The target is a GFA family protein from Sphingomonadaceae, possibly one domain of it: MIIASCHCGGVELELPRAPEEILQCNCSICRKSGFMGVYYRDGEVAVRGAVDGYVRSDMAEPPCMTMWRCKTCGILTHWTLLDEWPYADMPRPDRMGVNARLLDPALIEGLPVQHNDGASM

The starting binder is a nanobody of 123 residues: QVKLEESGGGSVQAGGSLRLSCAASGHSLRILIMGWFRQVPGKEREGVARIQTGSGSTWYADSVRDRFTISQDNAKNTVYLQMNSLKLEDTAIYYCTLGPAFIPFNDEDAVVWGQGTQVTVSS

Here is the predicted structure of the unmutated complex.
């Protein structure tokens, strides 16, 4: 069990296992915030503490993803897909993302990095 | 509901070429990640190649880089995998996959899978 936290300690994420891969996205949110993705299935990550959500307005319509941040220090901690999935023609992915910058650097150093072209969306 | 129509598999001698195709229908998203995974029975699936439709951004596994080319025909919602200089180790079931372009794309994140197409490379 791995604990990742924001800067102030007000939000903690409990991860079931160490990540095996980093996804580096070039989209505007990731570029501006420094978010580095490590990925888990819905429900595998326990989130404790007060968070604020931002439903991304810059993706395909209708919006489907919430970016979460610590309510106190503002650090972007994770994202989730909306429970009410808006795309009837496609299954909801069983995925959520955690900001790898919240993990001990030793857990992420040397991991393979997959690059995603989110800016073209 | 999204449907993937796969074609192009078969048998070929080492050094030969095959072209796989995958046509997507029944989706409302303009921008997708499409691609192929392959699986040798008893082994884990591995990603082969993927393309983000629209932008044309591509990714290739190291084992197929410079031998395989993924391309798209957006007018037909179809992607192609040109497989050149085929090796015995390329023998596998190849699965066309599709997912939304705004999430990472790997074997656990692909949301639609094709039926699979056997590719067999012989000496």
């Amino acid at each position: 069990m791995i604990i990742a936290s924001c800067h102030c300690g007000g939000v903690e994420l409990e991860l079931p296992r160490a990540p095996e891969e980093i996804l580096q996205c070039n989209c505007s949110i990731c570029r501006k915030s420094g978010f580095m993705g490590v990925y888990y299935r819905d429900g595998e990550v326990a989130v404790r503490g007060a968070v604020d959500g931002y439903v991304r307005s810059d993706m395909a319509e209708p919006p489907c993803m919430t970016m979460w941040r610590c309510k106190t220090c503002g650090i972007l901690t994770h994202w989730t897909l909306l429970d009410e999935w808006p795309y009837a023609d496609m299954p909801r992915p069983d995925r959520m993302g955690v900001n790898a910058r919240l993990l001990d650097p030793a857990l992420i150093e040397g991991l393979p990095v997959q690059h995603n072209d989110g800016a073209s969306m | 509901q999204v449907k993937l129509e796969e074609s192009g598999g078969g048998s070929v001698q080492a050094g030969g070429s095959l072209r796989l195709s995958c046509a997507a229908s029944g989706h409302s998203l303009r921008i997708l990640i499409m691609g192929w995974f392959r699986q040798v029975p008893g082994k884990e699936r591995e990603g082969v190649a993927r393309i983000q439709t629209g932008s044309g951004s591509t990714w290739y596994a190291d084992s197929v880089r410079d031998r395989f080319t993924i391309s798209q025909d957006n007018a037909k919602n179809t992607v192609y995998l040109q497989m050149n200089s085929l090796k015995l180790e390329d023998t596998a079931i190849y699965y066309c996959t599709l997912g939304p372009a705004f999430i990472p794309f790997n074997d656990e994140d692909a949301v639609v899978w094709g039926q699979g197409t056997q590719v067999t490379v012989s000496s």

Both chains are numbered sequentially, without an antibody numbering scheme. At the outset, the nanobody's CDR3 lies against target Tyr39, Trp85, Met90 and Pro93, and its Glu108 and Asp109 form salt bridges with target Arg95. CDR2 meets target Gln114 and Asp117, while CDR1 reaches target Tyr87, Asp89 and Met121.

Every structure and outcome here comes from computational prediction, not from an assay. We compare each mutant with the incumbent, the best design up to that point.

We begin in CDR3 with I103L, and predicted affinity rises sharply. Ile103 touches only target Pro93, whereas leucine also packs against target Tyr39, Trp79 and Arg95, and its backbone hydrogen-bonds to target Asn116. The two side chains are isomers, so shape is the likely explanation: moving the branch one carbon outward seems to suit this largely hydrophobic pocket. This mutant becomes the incumbent.

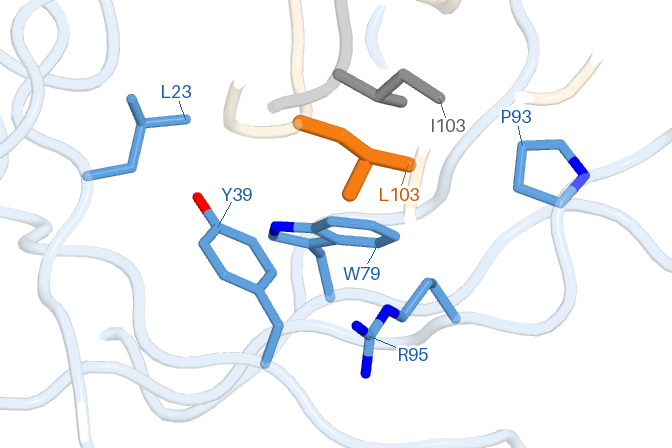
I103L beside target Tyr39, Trp79, Pro93 and Arg95, with the old side chain gray, the new one orange and target residues blue. These views use one predicted model apiece and draw its polar contacts as dashes; some don't hold up in repeat predictions, and the text doesn't count them.

S28N/Q52E, in CDR1 and CDR2, is predicted to be neutral. Ser28 has no stable contact in the incumbent, and asparagine only grazes target Asp89. Glu52, like the glutamine before it, rests on target Asn116 and hydrogen-bonds to the backbone of Asp117, though it no longer packs against that residue. Little is exchanged, and the incumbent stays.

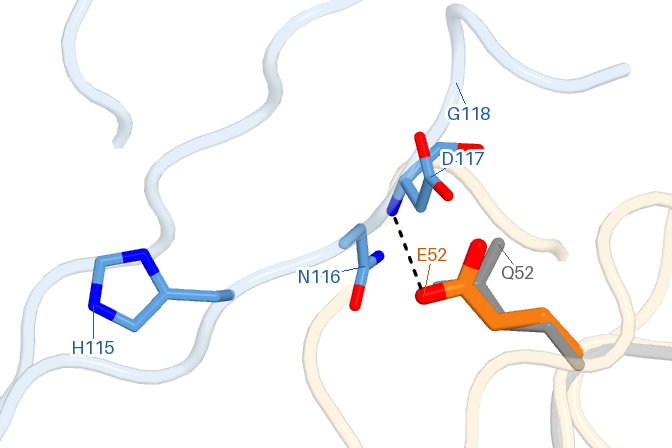
Q52E near target His115, Asn116, Asp117 and Gly118.

With P104V/D109N, both in CDR3, predicted affinity falls. Valine keeps the proline's contacts with target Leu23, Tyr39 and Gln114, and adds Asn116 and a backbone hydrogen bond to Tyr39. Asn109 replaces the salt bridge to target Arg95 with a hydrogen bond. Nearby, binder Phe102 leaves target Trp79 for Cys64 and Trp85. This mutant alone cannot tell us which substitution is responsible.

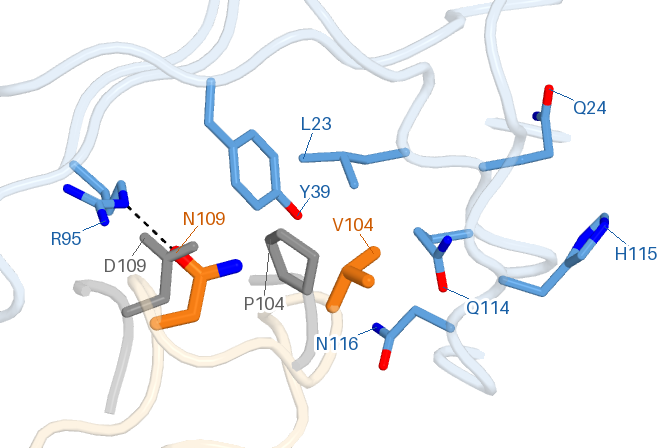
P104V/D109N with target Leu23, Tyr39, Arg95, Gln114 and Asn116.

Next comes L103W, which is expected to reduce affinity greatly. The model cannot place this mutant with confidence, so we have no new contacts to read. Plausibly the indole is too bulky for the space leucine fills among target Tyr39, Trp79 and Pro93.

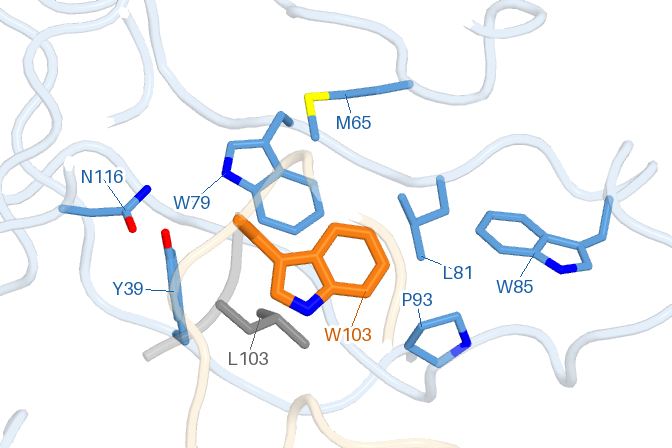
L103W among target Tyr39, Met65, Trp79, Leu81, Trp85 and Pro93.

At the same position, L103K is predicted to be strongly deleterious. Again no reliable binding mode emerges. Lysine would bring a positive charge into a mostly nonpolar pocket, next to target Arg95, which may be why it cannot stand in for leucine.

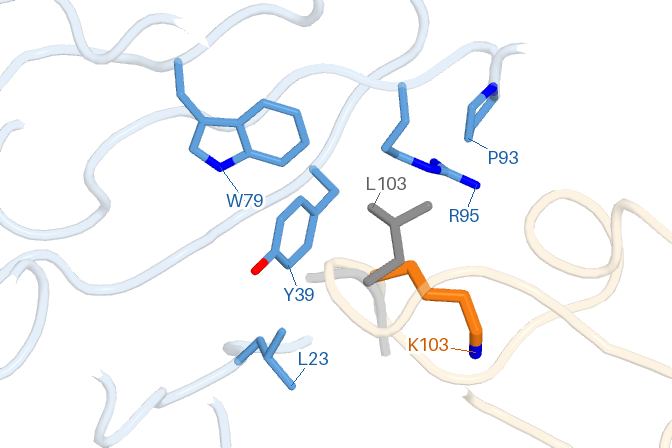
L103K with target Leu23, Tyr39, Trp79, Pro93 and Arg95.

Back in CDR2, Q52Y leaves predicted affinity essentially unchanged. Tyrosine packs against target Asn116 and Asp117 as glutamine does, but gives up the hydrogen bond to the Asp117 backbone. Binder Ser55 gains a hydrogen bond to Asp117, perhaps compensating. We keep glutamine.

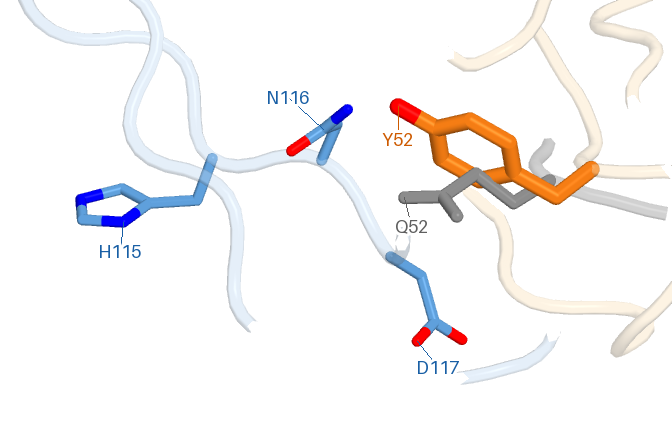
Q52Y beside target His115, Asn116 and Asp117.

For P104A, predicted affinity decreases. Alanine still touches target Leu23 and Tyr39 but loses Gln114. Its neighbors shift too: binder Phe102 comes off target Trp79, and binder Leu103 off target Tyr39. Proline restricts the backbone, and both replacements disturb these neighbors, suggesting that it holds the tip of CDR3 in a useful shape.

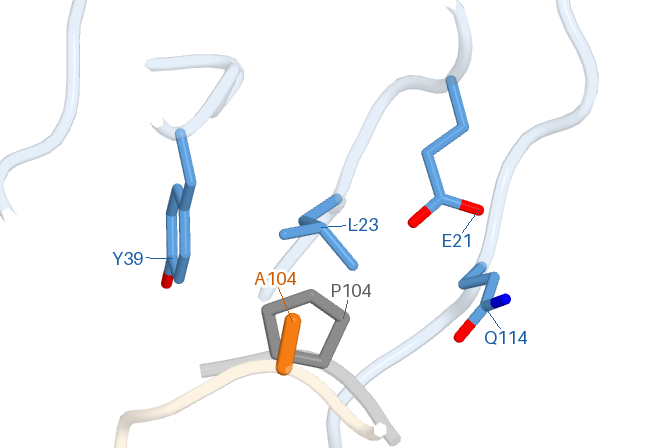
P104A near target Glu21, Leu23, Tyr39 and Gln114.

D109N on its own is predicted to be beneficial. The salt bridge to target Arg95 becomes a neutral hydrogen bond, while binder Ile31 gains target Tyr87 and binder Pro100 gains target Met90, although some backbone hydrogen bonds elsewhere disappear. An amide may be cheaper to strip of water than a carboxylate. We can also now infer that valine caused the decline in P104V/D109N. Asn109 joins Leu103 in the incumbent.

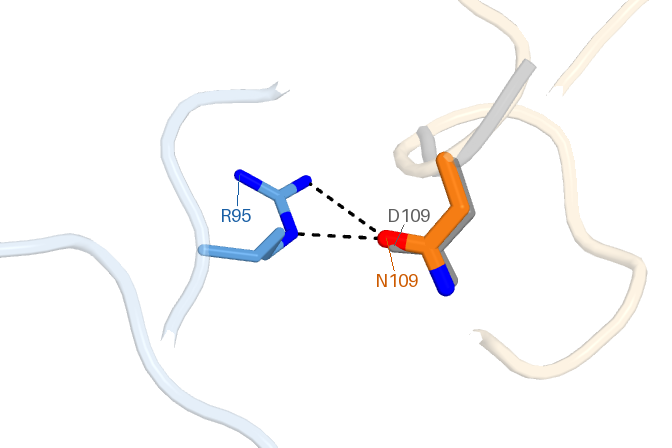
D109N facing target Arg95.

When we make N109E, predicted affinity drops steeply. Glutamate packs against target Arg95 and restores the salt bridge, so the contacts alone do not explain the loss. Both acids fare worse than asparagine here, which suggests that charge is unwelcome and that the extra length may add to the cost.

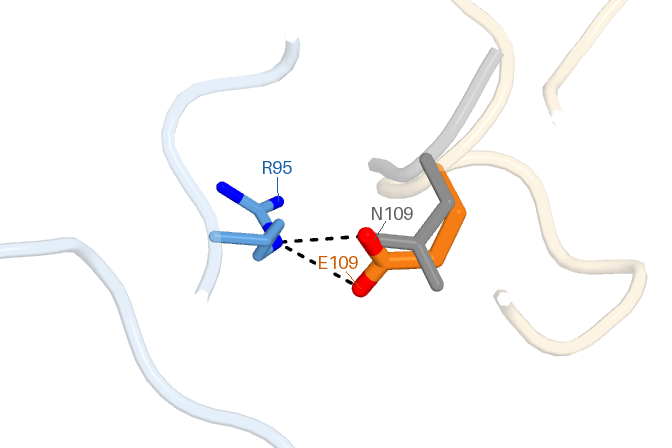
N109E alongside target Arg95.

S55D/L103W is expected to reduce affinity severely. The incumbent's Ser55 lies against target Asp117 and Ser120, and its Leu103 fills the pocket, but the mutant has no dependable modelled arrangement. Aspartate could be repelled by target Asp117. However, tryptophan alone has already produced such a result, so we learn little about position 55.

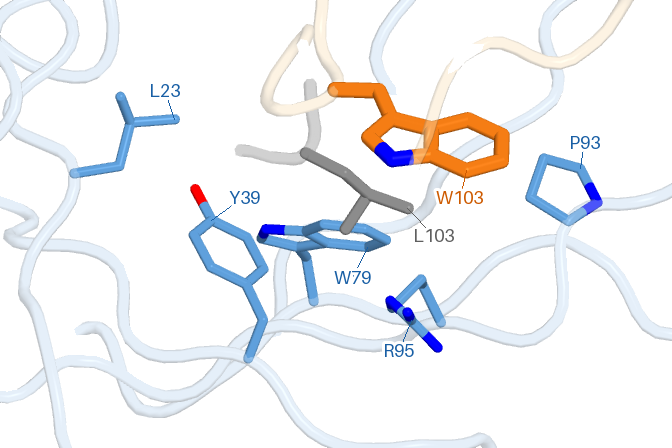
L103W with target Leu23, Tyr39, Trp79, Pro93 and Arg95.

The pair I33F/S57R, in CDR1 and CDR2, is predicted to be deleterious. Ile33 brushes target Asn116, while phenylalanine finds no lasting partner. Arg57 lies against target His115 and Asp117, where serine only skims Asp117, but it forms no salt bridge. Binder Ser55 also loses target Ser120. The added bulk seems to buy little, though we cannot divide the loss between the substitutions.

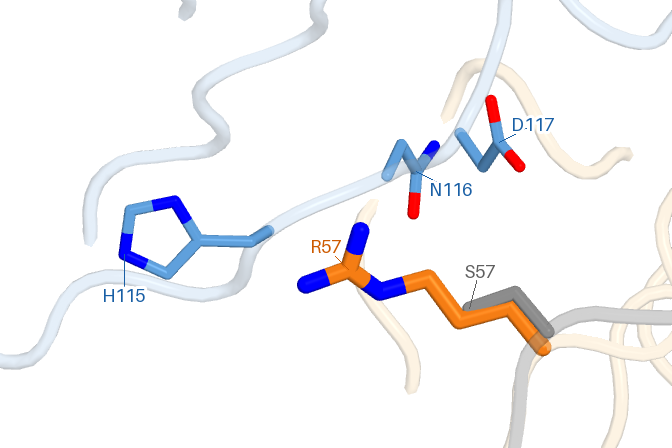
S57R near target His115, Asn116 and Asp117.

With Q52E/P100F, predicted affinity increases. Glu52 makes the same contacts as glutamine, with target Asn116 and the Asp117 backbone. In CDR3, Phe100 keeps the proline's packing on target Met90 and Pro93 and extends to Trp85 and Tyr87, a surface well suited to an aromatic ring. The binder's N-terminus also settles against target Asp89, Met90 and Pro91. Phenylalanine is the likelier source of the gain, but it is not tested alone. Both substitutions enter the incumbent.

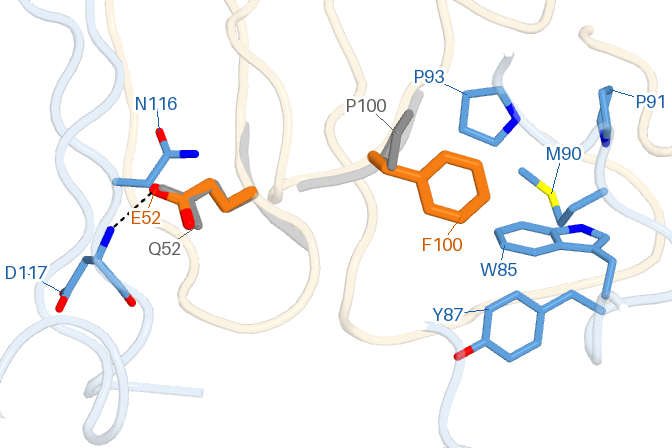
Q52E/P100F with target Trp85, Tyr87, Met90, Pro93, Asn116 and Asp117.

E52K/E108Q lowers predicted affinity. Lys52 hydrogen-bonds to target Asn116 instead of the Asp117 backbone, and binder Arg50 loses its own bond to Asn116. Gln108 retains the backbone hydrogen bond to target Arg95. Lysine may be displacing the neighboring arginine, but removing the charge at binder position 108 could matter as well.

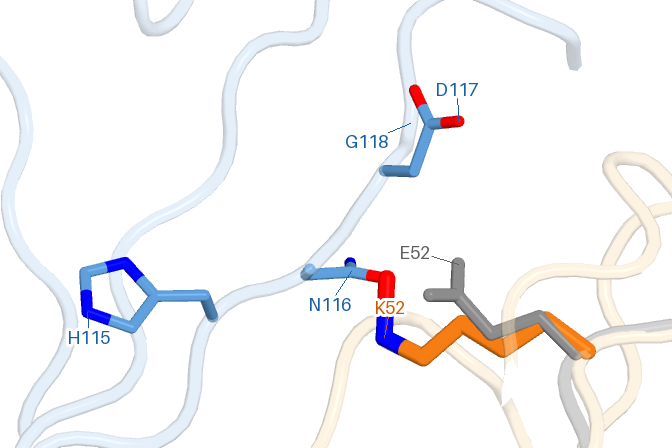
E52K beside target His115, Asn116, Asp117 and Gly118.

For F100A/F105L, the predicted fall in affinity is large. Ala100 loses target Trp85 and Tyr87 and scarcely reaches Met90 and Pro93. Leu105 preserves the backbone hydrogen bond to target Gln114. The uncovered hydrophobic patch is the obvious suspect, though the substitution at binder position 105 may share the cost.

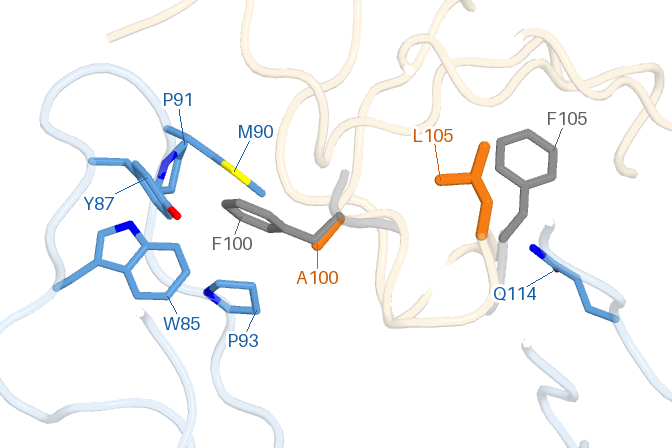
F100A/F105L with target Trp85, Tyr87, Met90, Pro93 and Gln114.

R30F/L103W is predicted to be highly deleterious. In CDR1, Arg30 touches target Met121 and makes a backbone hydrogen bond to target Glu61, whereas phenylalanine sits on Ala60 and Tyr87. Trp103 this time reaches the same target residues as leucine: Tyr39, Trp79, Pro93 and Arg95. Given its earlier showing, tryptophan probably accounts for much of the loss. Touching the same residues need not mean fitting as well.

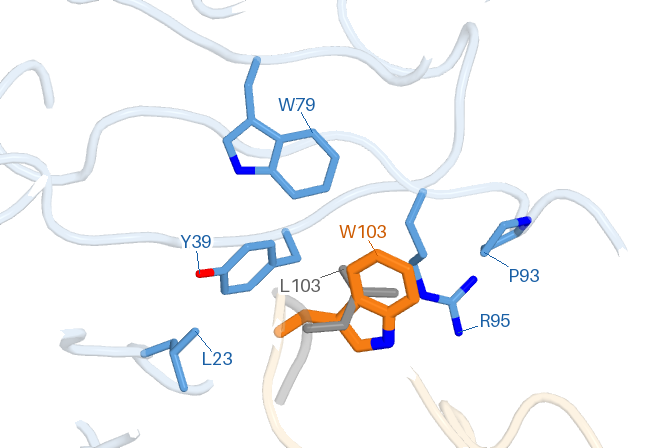
L103W amid target Leu23, Tyr39, Trp79, Pro93 and Arg95.

Taking F105Q by itself, we see predicted affinity decrease. The backbone hydrogen bond to target Gln114 survives, so the direct contact offers no explanation. Farther away, binder Arg50 loses its hydrogen bonds to target His115 and Asn116. The phenyl ring may help support the nanobody's own loops.

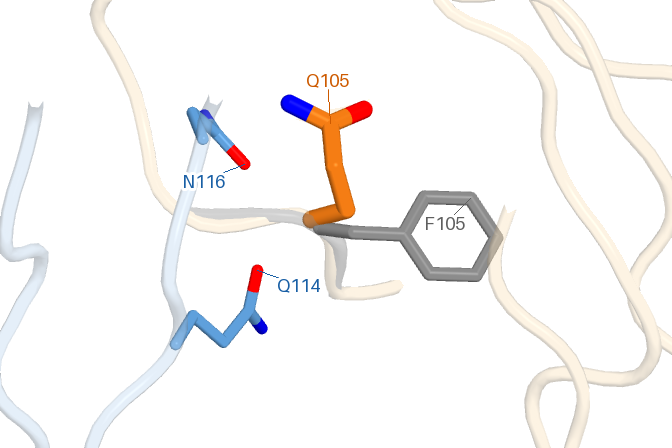
F105Q near target Gln114 and Asn116.

E52Y/S55Y, both in CDR2, is expected to reduce affinity. Tyr52 stays on target Asn116 but lacks the hydrogen bond to the Asp117 backbone. Tyr55 keeps the serine's contacts with target Asp117 and Ser120, spreads over Gly118 and Met121, and hydrogen-bonds to Asn116, while binder Arg50 loses its bond there. Tyrosine at 52 is tolerated in an earlier background, so the trouble may be Tyr55, or crowding between the rings.

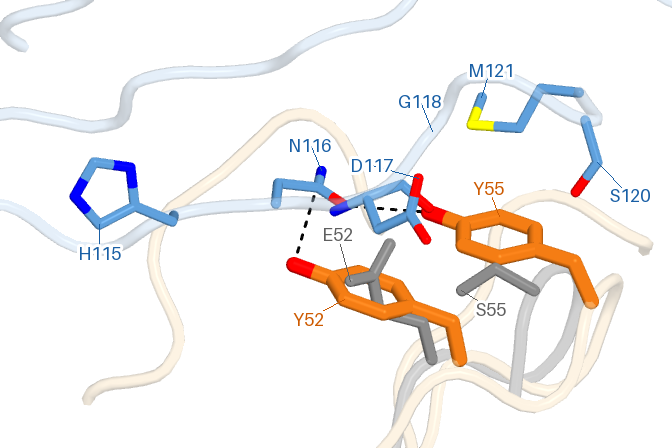
E52Y/S55Y with target Asn116, Asp117, Gly118, Ser120 and Met121.

The best design overall therefore carries Q52E/P100F/I103L/D109N. Its interface is modelled with confidence, and its predicted affinity is far above that of the starting nanobody.

Here is its sequence: QVKLEESGGGSVQAGGSLRLSCAASGHSLRILIMGWFRQVPGKEREGVARIETGSGSTWYADSVRDRFTISQDNAKNTVYLQMNSLKLEDTAIYYCTLGFAFLPFNDENAVVWGQGTQVTVSS

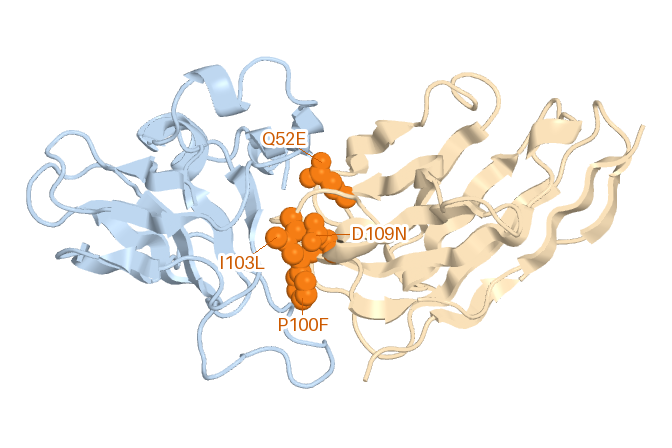
The whole final complex, with the target pale blue, the binder pale orange and the side chains that differ from the start as orange spheres.

So what does this target want? The predictions favor an interface carried by a hydrophobic CDR3. Binder position 103 prefers leucine in the pocket formed by target Tyr39, Trp79, Pro93 and Arg95, with isoleucine, tryptophan and lysine all faring much worse. Position 100 appears to want an aromatic ring across target Trp85, Tyr87, Met90 and Pro93. Binder Phe102, never varied, covers target Cys64, Met65, Trp79 and Leu81. Proline at 104 and phenylalanine at 105 are worth keeping, probably for the shape of the loop.

At the polar edges, the predictions favor neutral asparagine at binder position 109, opposite target Arg95, over either acid. In CDR2, they favor glutamate or glutamine at 52, with tyrosine tolerated on its own, and small residues at 55 and 57, though that last evidence comes only from paired substitutions. Binder Arg50 seems best left free to hydrogen-bond with target His115 and Asn116. Above all, avoid bulk or charge in the leucine pocket, and do not assume that a salt bridge or a broader contact will raise predicted affinity.